# Reshaping a nanobody's interface with ArdR

The target, ArdR protein from Gammaproteobacteria (possibly a single domain of it): MKTRQLFKAARKFRKDYCLQGGVVLIYNGQIYGWKDKVRSPCSEKPGAVAIDERGNRWIAAGGDPYNGAEKWEPISRGAEQHDQ

The starting binder, a nanobody of 125 residues: DVQLVESGGGLVNPGGSLRLSCAASGRSISSLLMGWFRQAPGKEREFVVAINSLGFTDDAVSLEGRFTISRDNAKNTVYLQINSLRPEDTAVYYCASSDRGIFYGVGDPGSYDYWGQGTLVTVSS

Structure prediction before any mutation:
């Protein structure tokens, strides 16, 4: 549910701005931008999420908000429980 | 209604470092997208790095992380730290600002409403 809403928002954002490739960037549940590819993790605050066109996700982890994150960590697609 | 004044340019040796300043007035930089661009002789203005109101940054990948943006909201000033200077970094460096809310197209000079007059950086041999 949350994941599906996030993907739907990212697809709409790409359509509205005619964006192909790259990653849509989310922080605190809100899209704050798009980049043609991820930069060093320190460009993002810890907790920022990147989503590519295939639905792969990464979270910016470690560090602090002033110095930025230390790494990108993949987010598993099966993180939430399914009925089925 | 935003005024931007760059300073800190000069002549530096290859391998050196330099910090440029962009003093803003008229509005608080805490509410603005701030960017650095540069223009080498005979070339078009190119994107270097930007920071938005929330502190997120973007940089030109071709510059290999040698350029770092920071800000001091109390002084209403944005900085550009340039490390490992090379002769090809010789350019006039410009500060620019925009009040757009999303971090998209920040490498396009057309995304910025206000510009400084620039500060010259010359890297000698």
């Amino acid at each position: 549910m949350k994941t599906r809403q996030l993907f739907k928002a990212a697809r709409k954002f790409r359509k509205d701005y005619c964006l192909q490739g790259g990653v849509v960037l989310i922080y605190n549940g809100q899209i704050y931008g798009w980049k043609d590819k991820v930069r060093s993790p320190c460009s993002e605050k810890p907790g920022a999420v990147a989503i590519d066109e295939r639905g792969n996700r990464w979270i910016a982890a470690g560090g602090d908000p002033y110095n930025g994150a230390e790494k990108w960590e993949p987010i598993s697609r099966g993180a939430e429980q399914h009925d089925q | 209604d935003v005024q931007l004044v760059e300073s800190g340019g000069g002549l530096v040796n290859p391998g050196g470092s330099l910090r440029l300043s962009c003093a803003a007035s008229g509005r608080s930089i805490s509410s603005l997208l701030m960017g650095w661009f540069r223009q080498a002789p005979g070339k078009e203005r190119e994107f270097v790095v930007a920071i938005n109101s929330l502190g997120f940054t973007d940089d030109a990948v071709s510059l290999e992380g040698r350029f770092t943006i920071s800000r001091d909201n109390a002084k209403n000033t944005v900085y550009l730290q340039i490390n490992s200077l090379r002769p090809e970094d010789t350019a006039v460096y410009y500060c620019a600002s925009s009040d757009r809310g999303i971090f998209y197209g920040v490498g396009d000079p057309g995304s910025y409403d206000y510009w400084g007059q620039g500060t010259l950086v010359t890297v000698s041999s």

The site on ArdR includes an aromatic and hydrophobic patch (Phe13, Tyr17, Leu19), a strand running from Ile31 to Lys35, and a polar stretch from Lys37 to Lys45. The nanobody meets it with its CDR2 loop (positions 54 to 59 here), framework Val61 and its CDR3 loop (positions 102 to 104). Numbering is sequential along each chain and follows no antibody scheme.

All structures and effects on binding are computed, not measured. Each variant is compared with the template, the best design so far. Substitutions are always in the nanobody, and the residues they touch are ArdR's.

## 1. Positions 57 and 104

Problem: Thr57 hydrogen-bonds through its backbone to ArdR's Lys35 and Ser43, while Tyr104 rests on Tyr17 and Leu19. What happens with arginine in place of Thr57 and isoleucine in place of Tyr104?

Solution: The pair is predicted to stabilize the complex, and this variant becomes the template. Arg57 keeps the backbone bonds, lies against Ser43 and hydrogen-bonds to the backbone of Cys42. Ile104 adds a contact with Phe13, and the nanobody's Ile102 now touches Gly33. Arginine's reach and isoleucine's fit in the hydrophobic patch could both contribute.

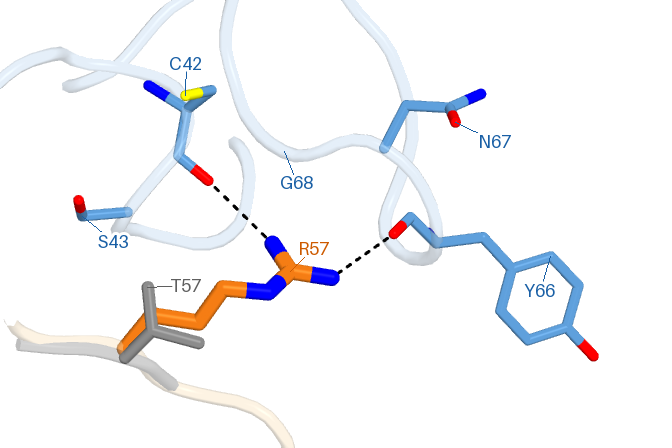
Arginine in place of Thr57 near ArdR's Cys42, Ser43 and Tyr66, with the old side chain gray, the new one orange and target residues blue. Each close-up shows one of several predicted models, with close polar atoms joined by dashes; the description keeps to bonds found in a majority of the models.

## 2. Positions 59 and 103

Problem: In the template, Asp59 only grazes ArdR's Arg39 and Ser43. Phe103 pairs its backbone with Tyr32 and Trp34 and leans on Tyr32 and Lys35. What follows from glutamine in place of Asp59 and serine in place of Phe103?

Solution: This variant is predicted to destabilize the complex. Gln59 finds no lasting partner, and Ser103 keeps only the backbone bonds. The nanobody's Asp58 gains a salt bridge to Lys35, but Arg57 loses much of its hold. Serine is probably too small to cover the strand as the ring does.

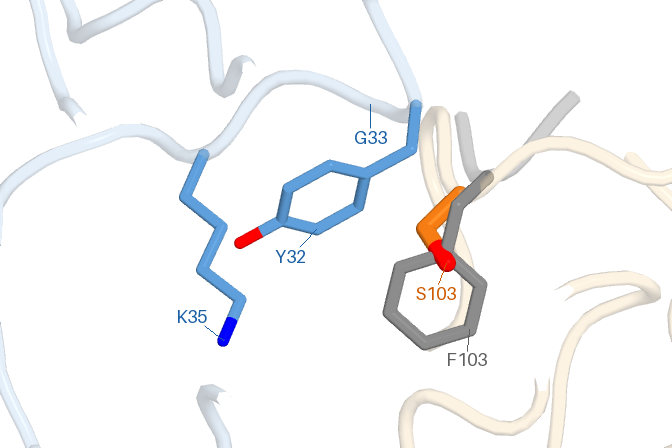
Serine in place of Phe103, beside ArdR's Tyr32, Gly33 and Lys35.

## 3. Positions 57 and 58

Problem: Arg57 engages ArdR's Lys35, Cys42 and Ser43, while Asp58 touches Lys35 and forms a salt bridge with Arg39. How does threonine in place of Arg57, with valine in place of Asp58, fare?

Solution: Strong destabilization is predicted, and the nanobody cannot be placed reliably. The starting design docks with Thr57, so suspicion falls on valine, which cannot pair with Arg39's positive charge.

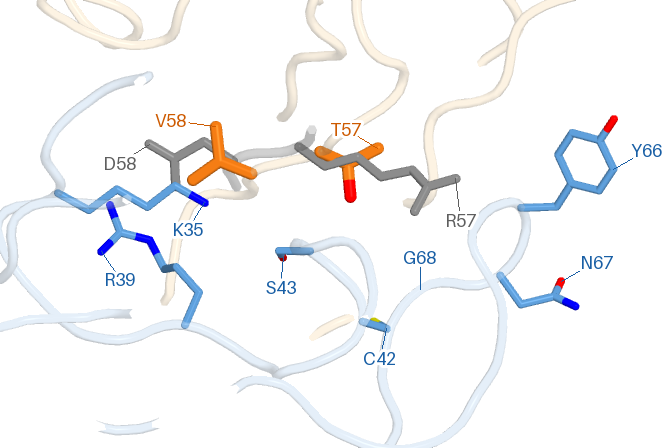
Threonine in place of Arg57 and valine in place of Asp58, laid onto the template's pose near ArdR's Lys35, Arg39 and Ser43.

## 4. Positions 59 and 103

Problem: Asp59 brushes ArdR's Arg39 and Ser43, and Phe103 lies along Tyr32 to Lys35. What comes of lysine in place of Asp59 and histidine in place of Phe103?

Solution: The substitutions are predicted to destabilize the complex. The nanobody shifts, with Lys59 meeting Cys42 and Ser43, and His103 retaining its backbone bonds and Tyr32 packing but leaving Lys35. Its Leu54 and Asp58 gain contacts, while backbone bonds from Leu54 to Lys45 and Arg57 to Lys35 break. The smaller, more polar ring may cover the strand less well, and lysine may sit uneasily near Arg39.

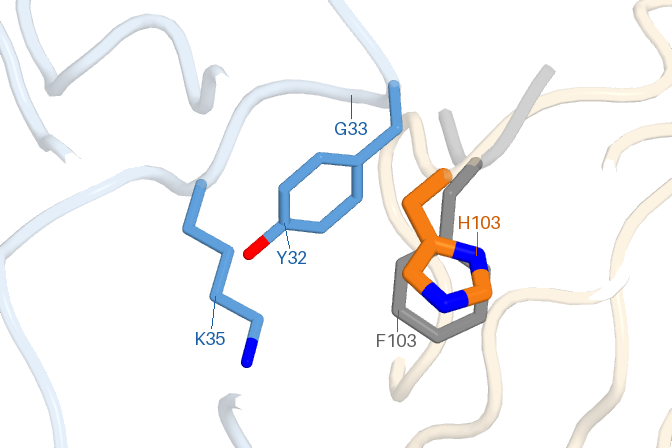
Histidine in place of Phe103, beside ArdR's Tyr32, Gly33 and Lys35.

## 5. Positions 57 and 104

Problem: Arg57 reaches ArdR's Cys42 and Ser43, and Ile104 nestles against Phe13, Tyr17 and Leu19. What about methionine in place of Arg57 and phenylalanine in place of Ile104?

Solution: The prediction is a much less stable complex, with no dependable binding arrangement. Methionine lacks arginine's charge and hydrogen-bond donors, and a flat ring fills space differently from isoleucine. Either could matter.

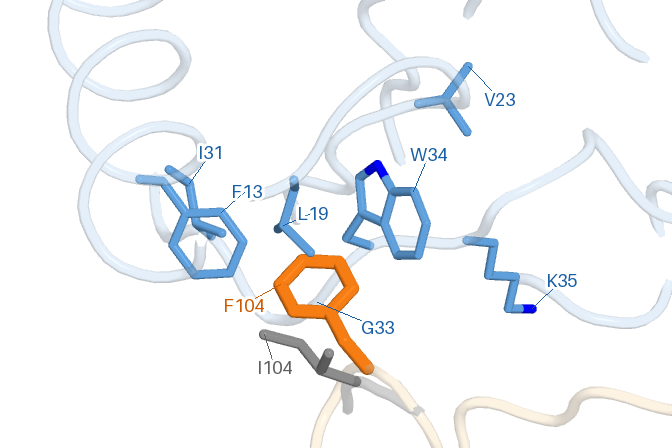
Phenylalanine in place of Ile104, laid onto the template's pose near ArdR's Phe13, Leu19 and Trp34.

## 6. Positions 102 and 104

Problem: Ile102 touches ArdR's Phe13, Tyr17, Tyr32 and Gly33, and Ile104 shares the same patch. What is the effect of leucine in place of Ile102 and phenylalanine in place of Ile104?

Solution: Together they are predicted to destabilize the complex sharply, leaving its geometry uncertain. Both positions stay hydrophobic, which suggests that shape matters here as well.

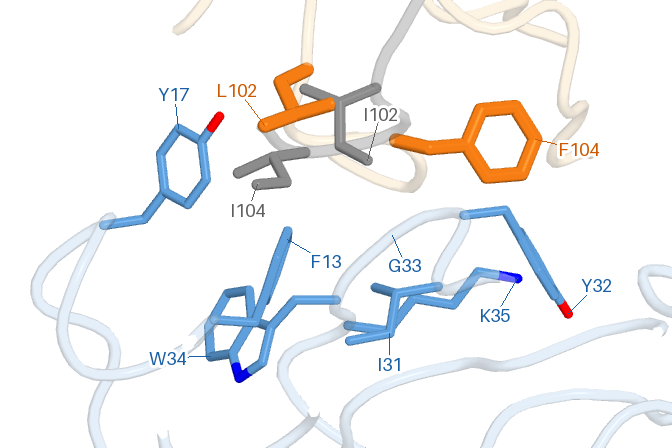
Leucine in place of Ile102 and phenylalanine in place of Ile104, near ArdR's Phe13, Tyr17 and Tyr32.

## 7. Positions 54 and 59

Problem: Leu54 hydrogen-bonds through its backbone to ArdR's Lys45, and Asp59 skims Arg39 and Ser43. What results from methionine in place of Leu54 and arginine in place of Asp59?

Solution: A large loss of stability is predicted, and no trustworthy docking emerges. Repulsion between Arg59 and ArdR's Arg39 is plausible, though methionine may share the blame.

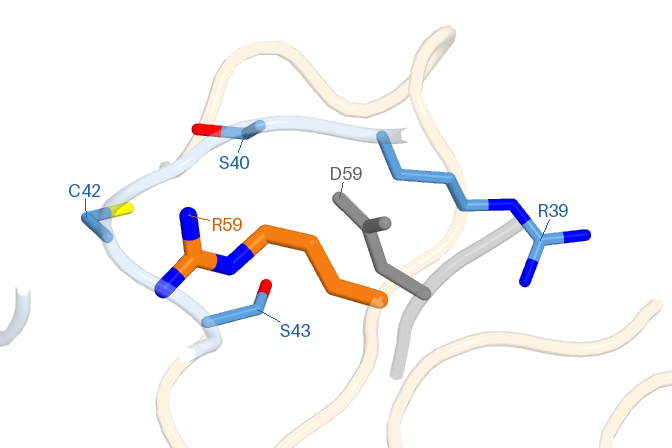
Arginine in place of Asp59, near ArdR's Arg39, Cys42 and Ser43.

## 8. Positions 58 and 104

Problem: Asp58 sits against ArdR's Lys35 and Arg39, and Ile104 against Phe13, Tyr17 and Leu19. What happens with isoleucine in place of Asp58 and phenylalanine in place of Ile104?

Solution: This combination is predicted to destabilize the complex greatly, and the nanobody finds no clear seat. Removing the acid forfeits the Arg39 salt bridge, a likely cost whatever phenylalanine does.

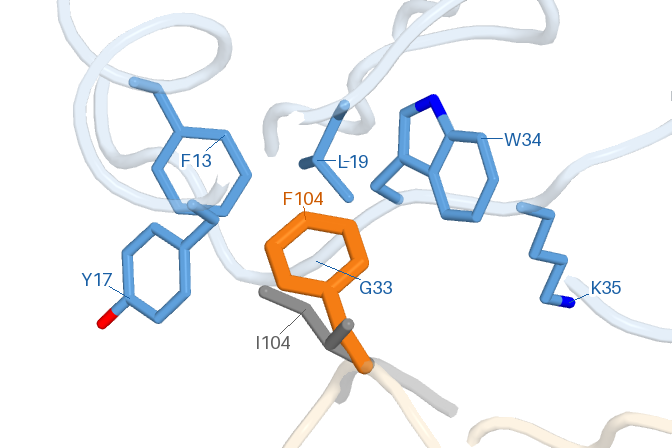
Phenylalanine in place of Ile104, laid onto the template's pose near ArdR's Phe13, Tyr17 and Leu19.

## 9. Positions 102 and 104

Problem: Ile102 and Ile104 both contact ArdR's Phe13 and Tyr17. How does proline in place of Ile102, with leucine in place of Ile104, fare?

Solution: The complex is predicted to be severely destabilized, its arrangement unresolved. Proline may bend the backbone just where the nanobody's Phe103 pairs with the target strand, and leucine branches at a different point from isoleucine.

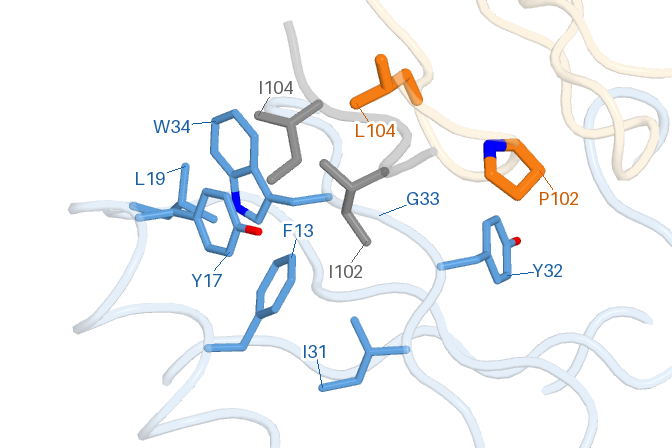
Proline in place of Ile102 and leucine in place of Ile104, laid onto the template's pose near ArdR's Phe13, Tyr17 and Tyr32.

## 10. Positions 54 and 56

Problem: Leu54 bonds to ArdR's Lys45, while Phe56 nests among Tyr27, Tyr32, Glu44 and Lys45. What follows from glutamate in place of Leu54 and leucine in place of Phe56?

Solution: Heavy destabilization is predicted, with no credible placement. Leucine probably cannot match the ring's broad contact with the tyrosines, and any attraction between glutamate and Lys45 does not rescue the variant.

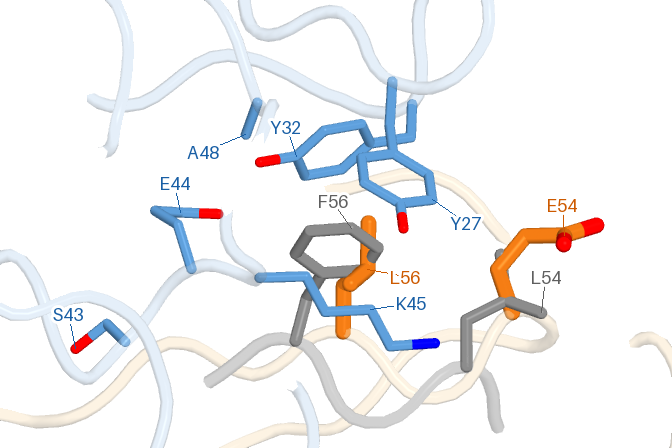
Glutamate in place of Leu54 and leucine in place of Phe56, near ArdR's Tyr27, Tyr32 and Lys45.

## 11. Positions 57 and 59

Problem: Arg57 bonds to ArdR's Lys35, Cys42 and Ser43, while Asp59 hardly meets Arg39 or Ser43. What comes of lysine in place of Arg57 and asparagine in place of Asp59?

Solution: The pair is predicted to stabilize the complex greatly, making this variant the new template. Lys57 gives up the Cys42 bond but keeps the backbone bonds and Ser43 packing. Asn59 settles against Arg39 and hydrogen-bonds to it through its backbone, and the nanobody's Val61 gains contact with Lys37. The two substitutions may jointly seat this stretch more snugly, but neither can be credited alone.

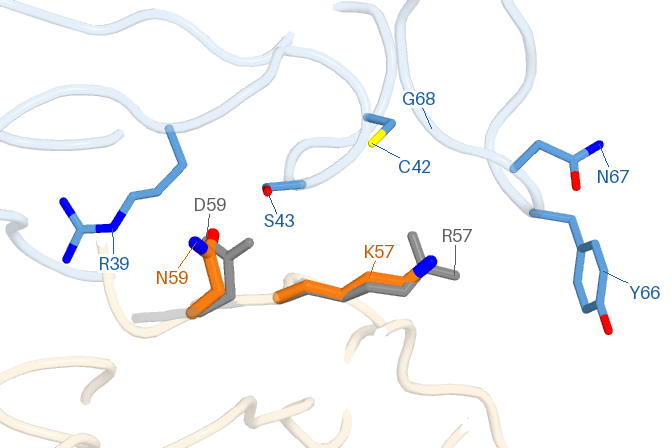
Lysine in place of Arg57 and asparagine in place of Asp59, near ArdR's Arg39, Cys42 and Ser43.

## 12. Positions 54 and 57

Problem: Leu54 bonds to ArdR's Lys45, and Lys57 to Lys35 and Ser43, all through the nanobody's backbone. What about tyrosine in place of Leu54 and tryptophan in place of Lys57?

Solution: These substitutions are predicted to destabilize the complex strongly. The backbone bonds survive and Trp57 adds contacts with Cys42, but the nanobody's Asn59 and Val61 both lose Arg39. The bulky rings may gain local contact at the price of lifting the neighboring segment away.

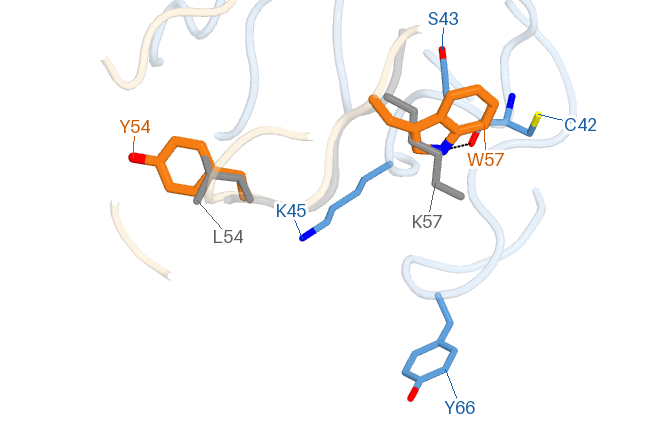
Tyrosine in place of Leu54 and tryptophan in place of Lys57, near ArdR's Cys42, Ser43 and Lys45.

## 13. Positions 55 and 104

Problem: Gly55 just brushes ArdR's Lys45, and Ile104 now touches Trp34 as well as Phe13, Tyr17 and Leu19. What is the effect of serine in place of Gly55 and phenylalanine in place of Ile104?

Solution: Predicted stability falls steeply, and the docking is unreliable. Glycine may permit a turn that serine strains. Phe104 has accompanied a large loss each time, though never alone. Since the starting design docks with the larger tyrosine, bulk is not a full explanation.

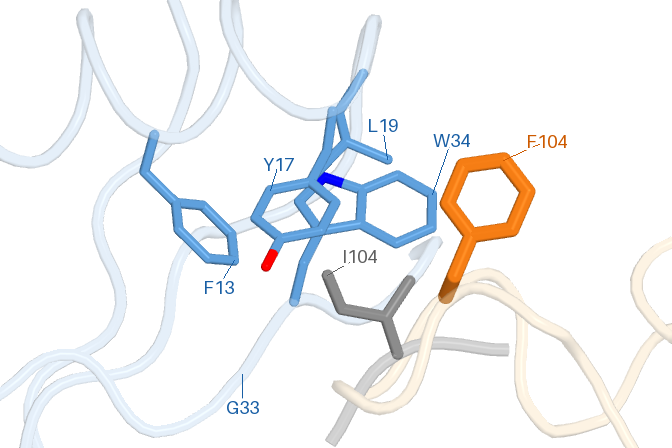
Phenylalanine in place of Ile104, near ArdR's Phe13, Tyr17, Leu19 and Trp34.

## 14. Positions 57 and 59

Problem: Lys57 holds ArdR's Lys35 and Ser43, and Asn59 holds Arg39. What results from threonine in place of Lys57 and aspartate in place of Asn59, both starting residues?

Solution: The reversal is predicted to destabilize the complex by a wide margin. Thr57 keeps the backbone bonds and adds a hydrogen bond to Ser43, but Asp59 scarcely reaches Arg39. The nanobody's Val61 loses Lys37, and Ile104 loses Trp34. Close seating seems to count for more than an opposite charge at position 59.

This variant does dock, and it differs from variant 3 only in having Asp58, which supports that acid's importance.

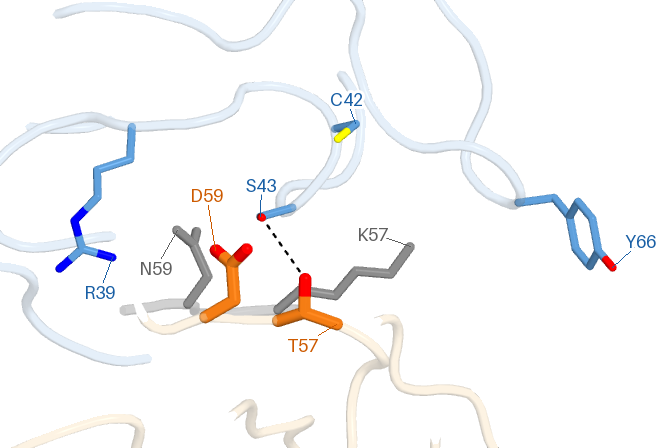
Threonine in place of Lys57 and aspartate in place of Asn59, near ArdR's Arg39, Cys42 and Ser43.

## 15. Positions 58 and 59

Problem: Asp58 and Asn59 both engage ArdR's Arg39, and Asp58 also touches Lys35. What happens with histidine in place of Asp58 and leucine in place of Asn59?

Solution: A major destabilization is predicted, without a well-defined interface. Neither newcomer is negatively charged, so Arg39 presumably loses its salt bridge and gains a less polar neighbor.

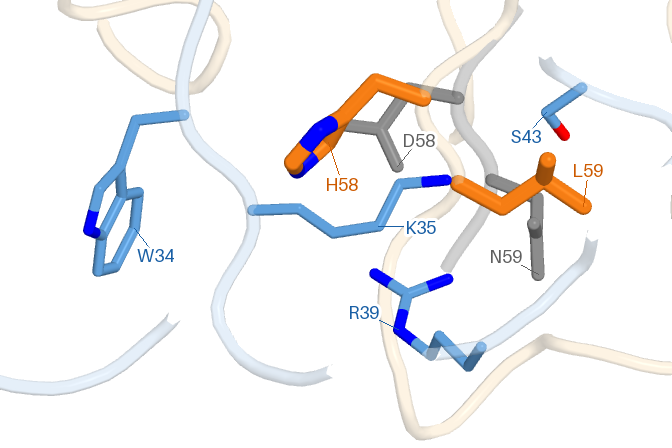
Histidine in place of Asp58 and leucine in place of Asn59, near ArdR's Lys35, Arg39 and Ser43.

## 16. Positions 59 and 104

Problem: Asn59 lies against ArdR's Arg39, and Ile104 against Phe13, Tyr17, Leu19 and Trp34. How does serine in place of Asn59, with methionine in place of Ile104, fare?

Solution: The variant is predicted to destabilize the complex substantially, and its placement is doubtful. Serine offers Arg39 less surface, and flexible methionine may fit the patch less firmly than branched isoleucine.

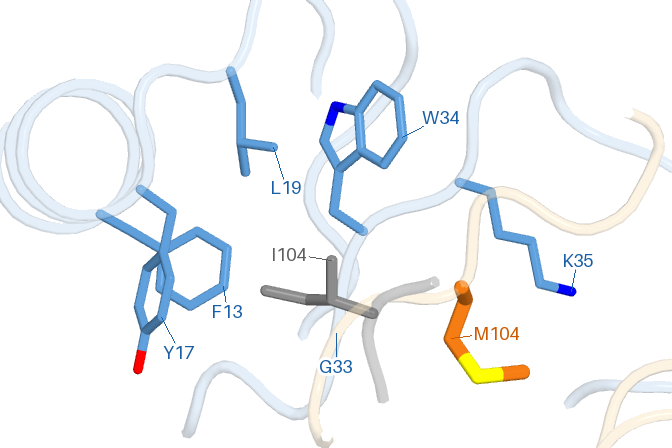
Methionine in place of Ile104, near ArdR's Phe13, Tyr17, Leu19 and Trp34.

## 17. Positions 54 and 56

Problem: Leu54 bonds to ArdR's Lys45, and Phe56 contacts Tyr27, Tyr32, Glu44 and Lys45. What follows from phenylalanine in place of Leu54 and leucine in place of Phe56?

Solution: The swap is predicted to leave the complex far less stable, with no convincing orientation. A ring at position 54 apparently cannot stand in for one at 56, although neither substitution is tested alone.

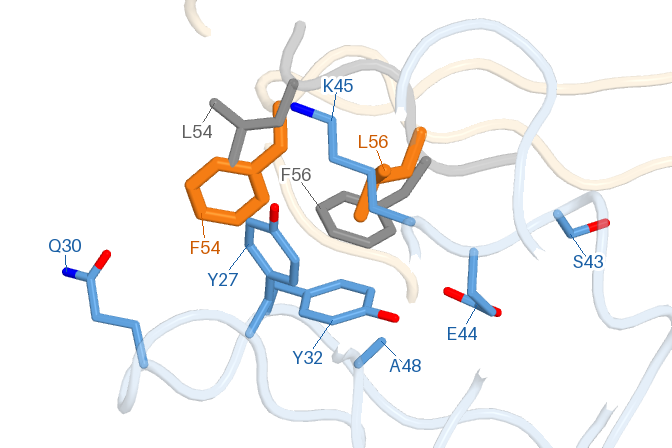
Phenylalanine in place of Leu54 and leucine in place of Phe56, near ArdR's Tyr27, Tyr32 and Lys45.

## The resulting design

Variant 11 is the best overall, carrying Lys57, Asn59 and Ile104. Its complex is predicted to be far more stable than the starting one, and its interface is modelled with moderate confidence.

Its sequence: DVQLVESGGGLVNPGGSLRLSCAASGRSISSLLMGWFRQAPGKEREFVVAINSLGFKDNAVSLEGRFTISRDNAKNTVYLQINSLRPEDTAVYYCASSDRGIFIGVGDPGSYDYWGQGTLVTVSS

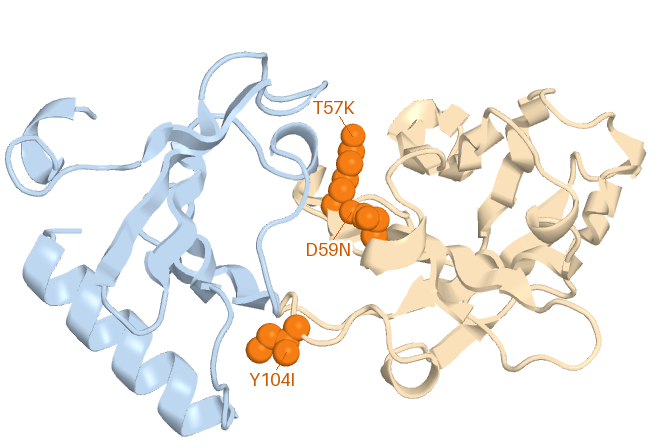
The whole final complex, with ArdR pale blue, the nanobody pale orange and the side chains that differ from the start as orange spheres.

## What ArdR wants from a binder

Because substitutions come in pairs, most single-position preferences are inferences. In CDR2, the predictions favor an aromatic ring at 56 against ArdR's Tyr27 and Tyr32, and an acid at 58 for Arg39. They favor a long, positive side chain at 57 along Ser43, best as lysine combined with asparagine at 59, which joins Val61 against Arg39. Leu54, with its backbone bond to Lys45, and Gly55 are best left in place.

In CDR3, the predictions favor isoleucines at 102 and 104 on the hydrophobic patch around ArdR's Phe13. Between them, phenylalanine at 103 covers Tyr32 and Lys35 while its backbone pairs with the strand.

They argue against removing the acid at 58, shrinking the rings at 56 or 103, putting a positive charge at 59 or bulky rings at 54 and 57, and treating other hydrophobic residues as equivalents of the two isoleucines.